# Side-chain swaps in a minibinder against a CheW-like domain

The target was a CheW-like domain-containing protein from unclassified candidate division NC10.

Target sequence, possibly a single domain of the protein: MMADPLALEVLCFRLGGILWGIEAEQVDRIARPEETLDDPLLDPARVLGVAPRDSTSGQRLLLRPGAARVVLPVDEILDLVSLSTNDLAALPPLIAGALPDERIWGVGKMGDEVLLLLDVATLCGAKTQAGDMAGREEG

Starting binder sequence: MRRKLSKFMTKEELDRLIYLVYKNFSPGEAERFLEQAYEEVKAAEDPDFYTKTVLTLLEKPDQSN

Computed backbone of the complex, before any changes:
């Protein structure tokens, strides 16, 4: 039997001092060190608002939210965890209302730590940053 | 408002929350944010986890990138 249908398998990683999670189904694999990759690169600063600590020694995730593959640089890949319904929560409403989309769709409780859950399909739609029309001319 | 929030979080958490909110929002927006945070933390099943979640989402990398 696969995991409980109510449980979520999540790959955990650190990026910008924050703990993040991506459903295992959206993860293709971990890139090998020094591997040459032609897939588009997601810039964490643009899509998540975080800066990697030092990306020269970081790791890279290959993500597959659909037919396309993308690369996300991260600081450290930690573990694959199974989160039950009791470990999952919606974003606080005050935060959810301030976000432009559903790229962060929930939170996980991992011991004493908060895990921010990402939707990679939404990240891929946001990777180009659609902010150049806002406030440029008319403000 | 600080007095109300102090019922649900430590002094360190409250000081951090106030700092981050005023760092990220204008003063008027910050006040509304804190008022809403009070109502949400008061209603939360796990106020400590709620507080950690909000602080994590407001947290930014330091200015040096």
């Amino acid at each position: 039997m696969m995991a409980d249908p109510l449980a979520l398998e999540v790959l955990c990683f650190r990026l910008g001092g924050i703990l993040w999670g991506i459903e295992a189904e959206q993860v293709d694999r971990i890139a090998r060190p020094e591997e040459t990759l032609d897939d588009p690169l997601l810039d964490p600063a643009r899509v998540l608002g975080v800066a990697p600590r030092d990306s020269t020694s970081g790791q890279r995730l290959l993500l597959r939210p659909g037919a396309a593959r993308v690369v996300l640089p991260v600081d450290e890949i930690l573990d694959l965890v199974s989160l039950s319904t009791n470990d999952l929560a919606a974003l606080p409403p005050l935060i959810a209302g301030a976000l432009p989309d559903e790229r962060i769709w929930g939170v996980g409780k991992m011991g004493d730590e908060v895990l921010l859950l990402l939707d990679v399909a939404t990240l891929c739609g946001a990777k180009t940053q659609a902010g150049d029309m806002a406030g440029r001319e008319e403000g | 408002m600080r007095r109300k929030l102090s019922k649900f979080m430590t002094k360190e958490e409250l000081d951090r929350l106030i700092y981050l909110v005023y760092k990220n929002f204008s003063p008027g927006e910050a006040e509304r944010f804190l008022e809403q945070a009070y109502e949400e933390v008061k209603a939360a099943e796990d106020p400590d986890f709620y507080t950690k979640t909000v602080l994590t989402l407001l947290e930014k990398p330091d200015q040096s990138n």

All structures and changes in binding described here were computed from modelled interfaces, not measured.

## Step 1: Phe49Pro

Phe49, in the binder's fourth helix, lay against target strand residues Val107, Gly108, Lys109 and Val114. Swapping in proline gave a large predicted loss relative to the template, the best design so far and at this point the starting sequence. The variant could not be placed reliably on the target and was dropped. Proline lacks a backbone amide hydrogen, so it probably disturbed the helix.

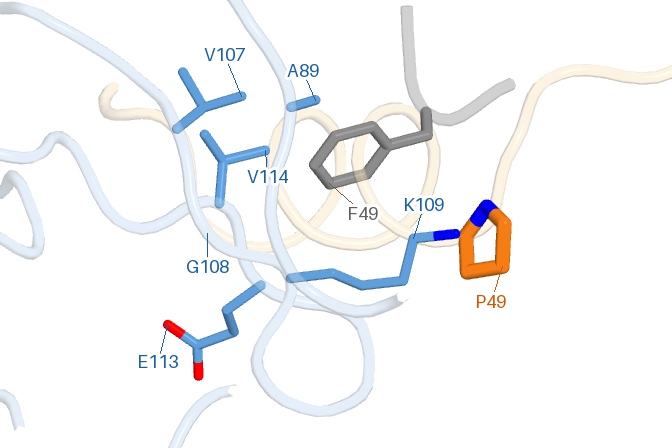
Phe49Pro laid onto the template's pose, with the old side chain in gray, the new one in orange and target residues, including Val107, Lys109 and Val114, in blue. In every panel, a dashed line is a polar contact in that particular model; only those that persist from model to model count as bonds in the text.

## Step 2: Glu40Ser

Glu40, in the binder's third helix, touched target Pro93 and Leu94 and hydrogen-bonded to the Leu94 backbone. With serine the design ranked lower, and the template stayed. Its position on the target became uncertain, perhaps because serine was too short to make the same bond.

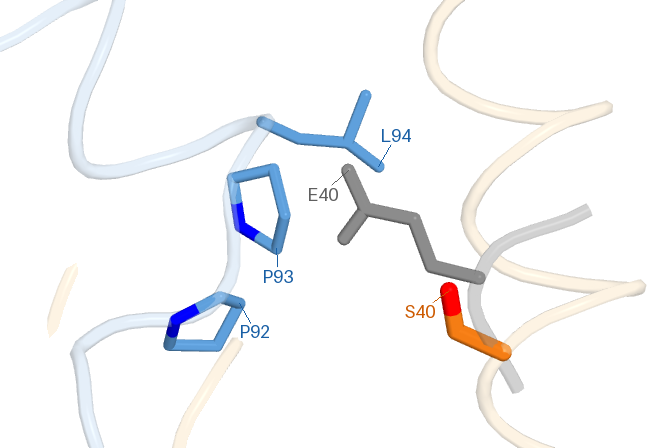
Glu40Ser beside target Pro92, Pro93 and Leu94.

## Step 3: Lys11Glu

Lys11, in the binder's second helix, had no consistent contact with the target. Reversing its charge produced a large predicted gain, and this design became the template.

Glu11 made no lasting contact either. Elsewhere, binder Phe25 gained target Ala98 and Leu99, binder Phe33 gained Ala98, and binder Val54 lost target Pro92. The swap may have acted indirectly, through the binder's fold or overall charge, but contacts at position 11 did not explain it.

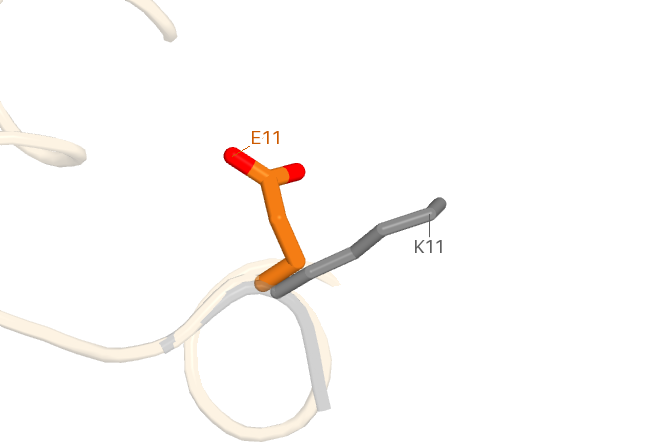
Lys11Glu, with no target residue near enough to be drawn.

## Step 4: Glu40Lys

Lysine replaced the binder glutamate that rested on target Pro93 and bonded to the Leu94 backbone. Predicted affinity decreased sharply, and the swap was discarded. No dependable binding arrangement emerged. Glutamate probably accepted its hydrogen bond from an exposed amide at the start of a target helix, a role that positively charged lysine cannot fill.

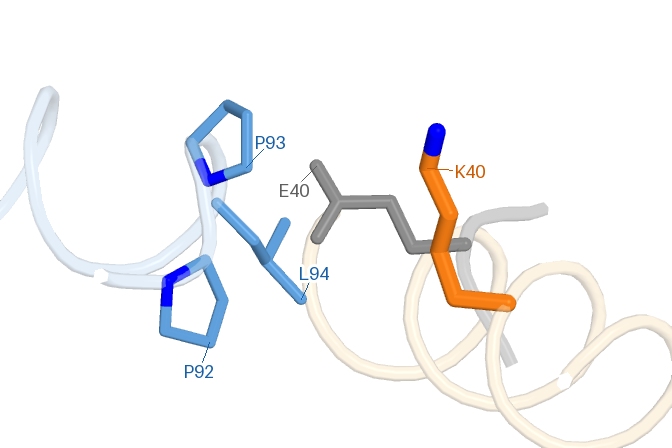
Glu40Lys with target Pro92, Pro93 and Leu94.

## Step 5: Leu57Met

Leu57, in the binder's fourth helix, sat among the hydrophobic target residues Leu91, Ile95 and Leu116. Methionine ranked higher and joined Glu11 in the template. It kept those partners and also reached target Ile104. Its longer, unbranched side chain probably fitted further into this nonpolar patch.

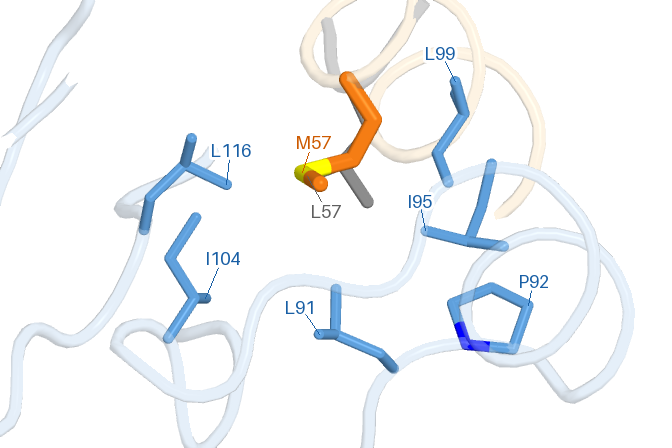
Leu57Met among target residues including Leu91, Ile95, Ile104 and Leu116.

## Step 6: Glu40Pro

This swap put proline in the binder's third helix, where Glu40 met target Pro93 and Leu94. It was expected to hurt badly and was not kept.

Pro40 had no steady hold on the target. Binder Phe33 and Leu58 picked up target Ile95, while binder Val54 lost it and binder Gln36 lost target Leu94. The missing hydrogen bond was a likely cause, possibly compounded by a distorted helix.

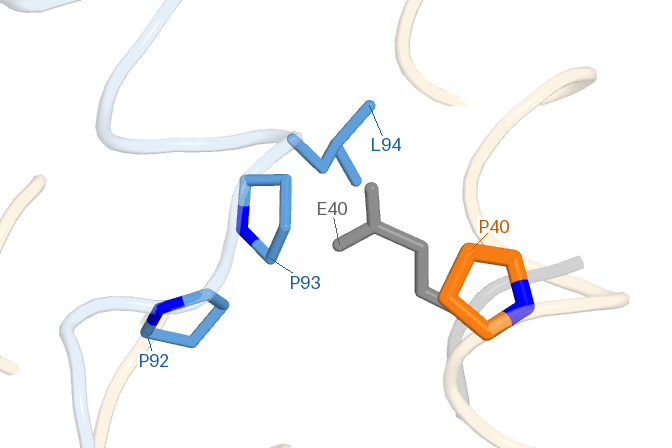
Glu40Pro next to target Pro92, Pro93 and Leu94.

## Step 7: Phe33Pro

Phe33, also in the binder's third helix, leaned on target Leu94 and Ala98. Proline brought a predicted loss, leaving the template unchanged.

Pro33 only grazed Leu94. Binder Phe25 and Leu58 both lost target Leu99, although Leu58 gained target Ile95 and binder Val54 regained target Pro92. Either removing the ring or straining the helix could have been responsible, and this swap could not separate the two.

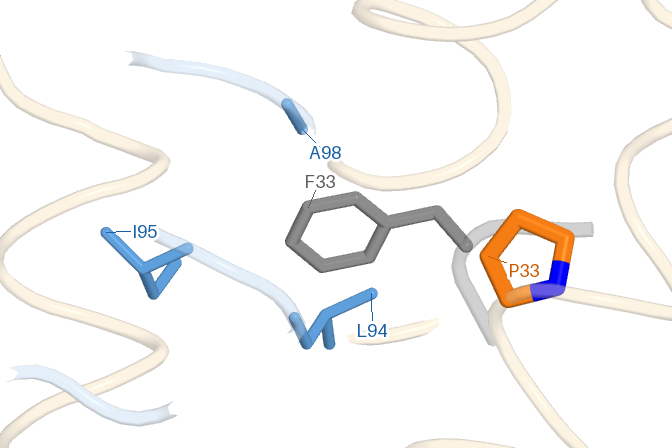
Phe33Pro facing target Leu94, Ile95 and Ala98.

## Step 8: Pro61Tyr

Pro61, near the end of the binder's fourth helix, touched Val50 in a target loop. Predicted affinity increased with tyrosine, which was carried forward in the template.

Tyr61 lay against target Leu99 instead. Binder Gln63 took over the Val50 contact and hydrogen-bonded to the backbones of target Gly16 and Ala51, while binder Phe25 lost target Ala98. Removing proline may have let the helix end settle more favorably, with the longer side chain adding reach.

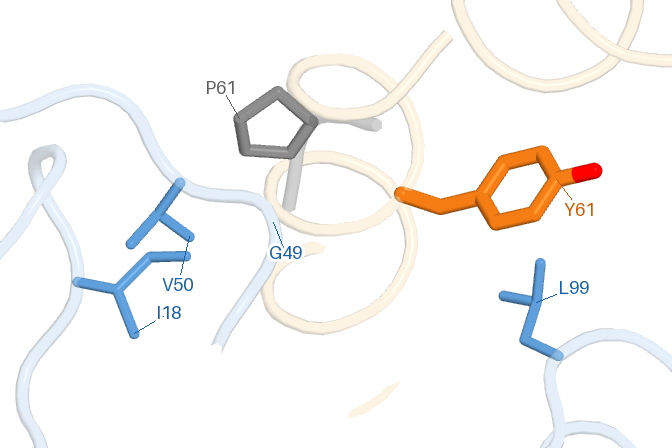
Pro61Tyr with target Ile18, Gly49, Val50 and Leu99.

## Step 9: Phe49Ser

Serine replaced the binder ring that covered target Val107, Gly108, Lys109 and Val114. The design ranked about level with the template, which was retained. Ser49 touched only Lys109, and binder Lys52 picked up Val114. The ring thus appeared dispensable, suggesting that the loss in step 1 came from proline's effect on the backbone.

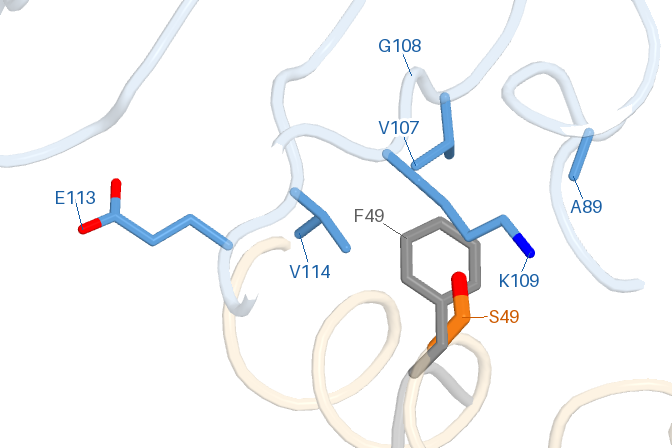
Phe49Ser opposite target residues including Val107, Gly108, Lys109 and Val114.

## Step 10: Leu58Arg

Leu58, in the binder's fourth helix, made a nonpolar contact with target Leu99. Arginine ranked far lower and was set aside. The complex could no longer be modelled with confidence. A long, charged side chain was probably hard to accommodate beside this hydrophobic surface, since burying a charge means stripping away its water.

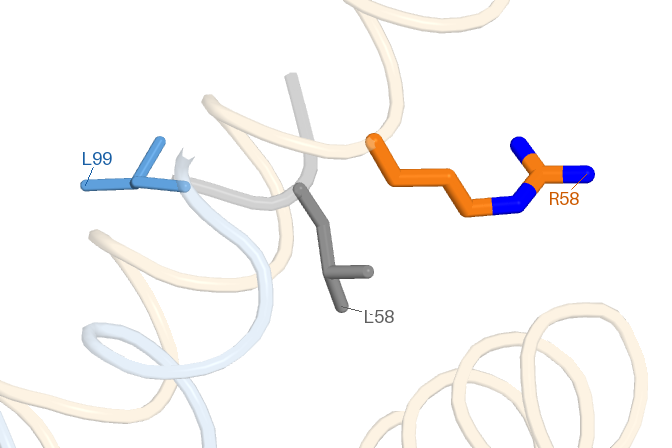
Leu58Arg beside target Leu99.

## Step 11: Tyr50Met

Tyr50, in the binder's fourth helix, rested on Pro92 in a target loop. Predicted affinity decreased with methionine, so tyrosine stayed. Met50 still touched Pro92, so no missing partner explained the result. Aromatic rings often stack well against proline, and a flexible chain may have been a poorer match.

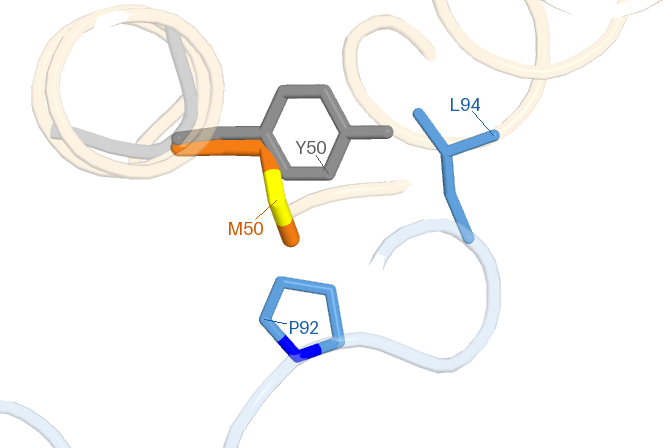
Tyr50Met near target Pro92 and Leu94.

## Step 12: Glu40Phe

An aromatic ring took the place of binder Glu40, against target Pro93 and Leu94. The predicted loss was large, and the template stood. Phe40 touched both residues but made no hydrogen bond to the Leu94 backbone. This pointed to the polar interaction as glutamate's main contribution.

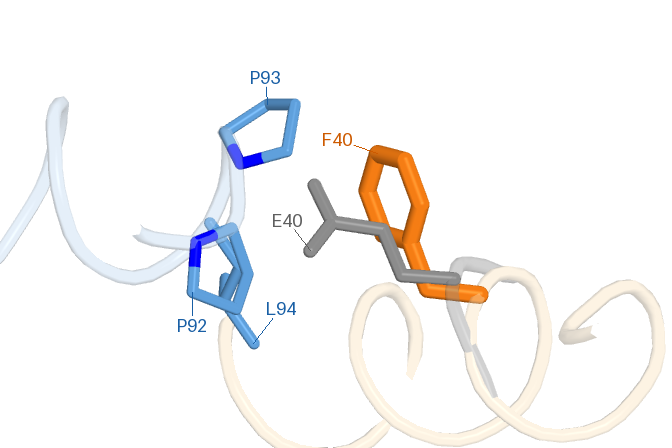
Glu40Phe alongside target Pro92, Pro93 and Leu94.

## Step 13: Tyr61Lys

Binder Tyr61, which lay on target Leu99, was exchanged for lysine. Predicted affinity was essentially unchanged, and the template kept tyrosine. Lys61 also reached Leu99, presumably through its hydrocarbon stem. The gain in step 8 therefore seemed not to require an aromatic ring.

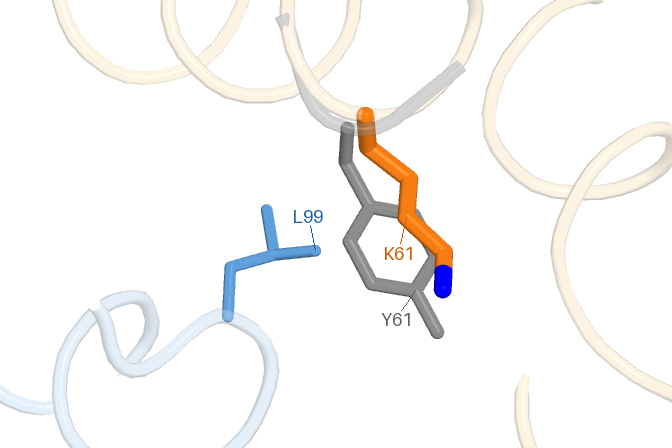
Tyr61Lys next to target Leu99.

## Step 14: Glu40Trp

Tryptophan was tried where binder Glu40 contacted target Pro93 and bonded to Leu94. The variant ranked far below the template and was dropped. Trp40 retained only Pro93. Its bulky ring can donate a hydrogen bond but probably could not stand in for glutamate as an acceptor.

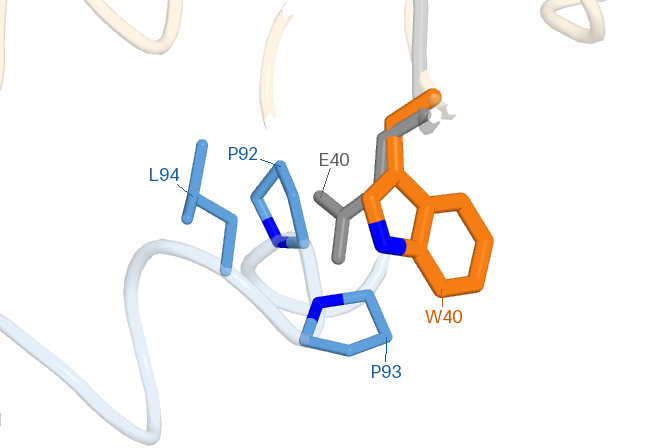
Glu40Trp with target Pro92, Pro93 and Leu94.

## Step 15: Glu40Tyr

Tyrosine brought a ring and a hydroxyl to binder position 40, where glutamate engaged target Pro93 and Leu94. This swap was expected to hurt greatly, and glutamate remained. Tyr40 touched both residues without forming the backbone bond. Its hydroxyl apparently could not reproduce the placement or charge of a carboxylate.

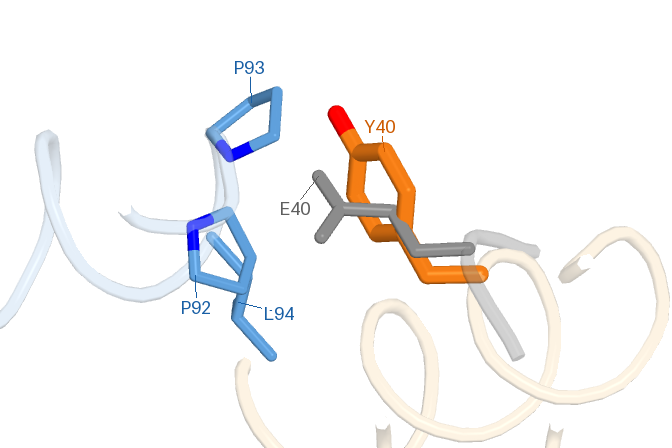
Glu40Tyr facing target Pro92, Pro93 and Leu94.

## Step 16: Thr53Ile

Thr53, in the binder's fourth helix, contacted target Pro92 and Val107. Isoleucine gave no clear predicted gain or loss and was not adopted. It kept both partners and added target Val114, which binder Thr56 also gained, while binder Phe49 lost target Gly108. Threonine and isoleucine both branch near the backbone and may have filled the space comparably.

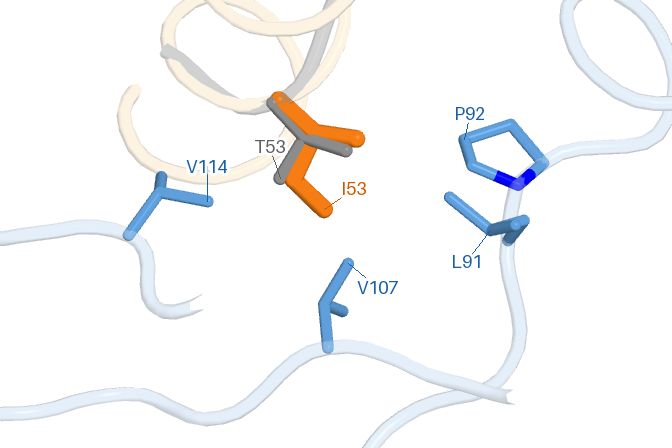
Thr53Ile among target Leu91, Pro92, Val107 and Val114.

## Step 17: Lys52Gly

Lys52, in the binder's fourth helix, lay against target loop residue Asp112. Glycine ranked about the same, so the template was left alone. Gly52 lost Asp112 and merely brushed target Val114. Despite their opposite charges, Lys52 and Asp112 had shown no salt bridge, and their contact probably contributed little.

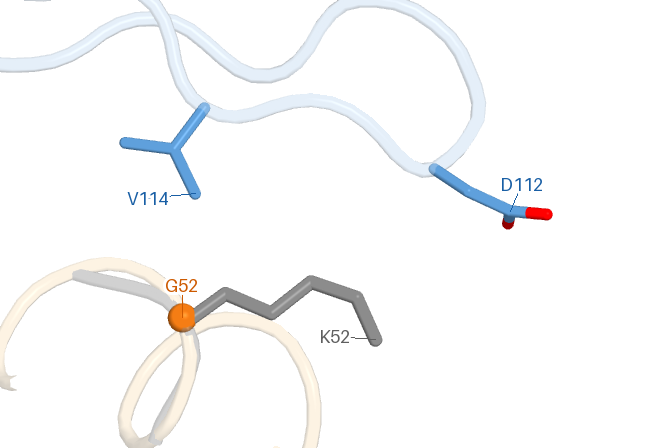
Lys52Gly near target Asp112 and Val114.

## Step 18: Lys60Leu

Lys60, in the binder's fourth helix, touched target Ile18, Trp20 and Ile104. It also hydrogen-bonded to the target's Leu48 backbone, formed a salt bridge with Asp101 and sat near the like-charged Arg103. Leucine left predicted affinity about where it was and was not carried forward.

Leu60 kept only Ile18 and Trp20. Relief from charge repulsion and from the cost of burying lysine may have offset the lost interactions.

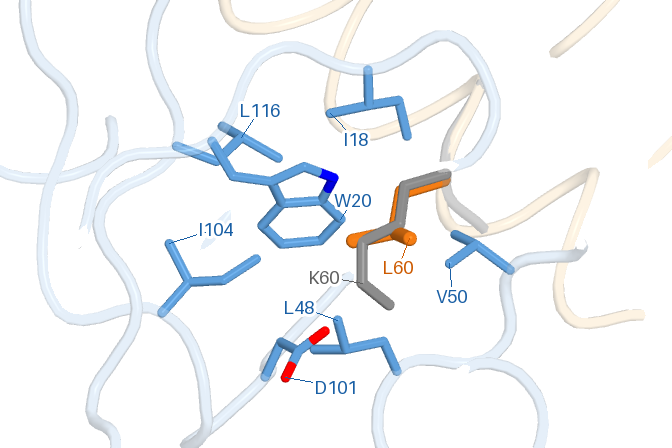
Lys60Leu with target residues including Ile18, Trp20, Leu48, Asp101 and Ile104.

## Step 19: Ser64Ala

Ser64, at the tip of the binder's fourth helix, touched target Gly49. Alanine was expected neither to help nor to hurt, and serine stayed. Ala64 preserved the contact, suggesting that the hydroxyl mattered little.

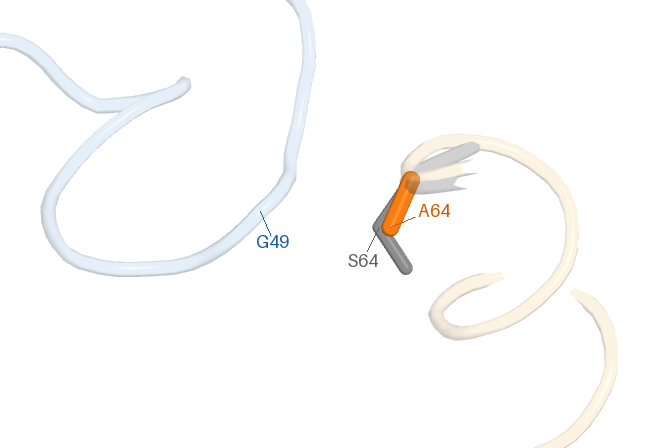
Ser64Ala beside target Gly49.

## The best design

The best design was Lys11Glu + Leu57Met + Pro61Tyr. It ranked far higher than the starting binder, and its interface was predicted with confidence.

Final sequence: MRRKLSKFMTEEELDRLIYLVYKNFSPGEAERFLEQAYEEVKAAEDPDFYTKTVLTMLEKYDQSN

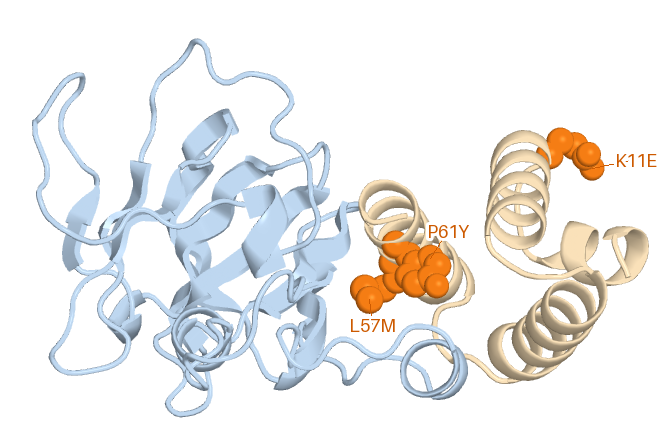
The whole final complex, with the target in pale blue, the binder in pale orange and the side chains that differ from the start as orange spheres.

## What this target wants from a binder

The predictions favored glutamate at binder position 40, hydrogen-bonded to the backbone of target Leu94. Every replacement ranked lower, even those that preserved the neighboring contacts.

They also favored nonpolar cover for the target surface around Leu91, Pro92, Leu94, Ile95, Leu99 and Ile104. On the binder, that meant methionine over leucine at 57, tyrosine over methionine at 50, and retention of Phe33 and Leu58. Position 61 suited a long side chain that reached target Leu99, whether tyrosine or lysine. Away from the interface, glutamate was strongly preferred to lysine at 11, for reasons that remained unclear.

Binder positions 49, 52, 53, 60 and 64 each tolerated a swap, so extensive contacts alone did not make a residue essential. The changes to avoid, by these predictions, were replacing Glu40, putting proline at helical positions 33 or 49, and placing arginine at 58 beside the target's hydrophobic patch.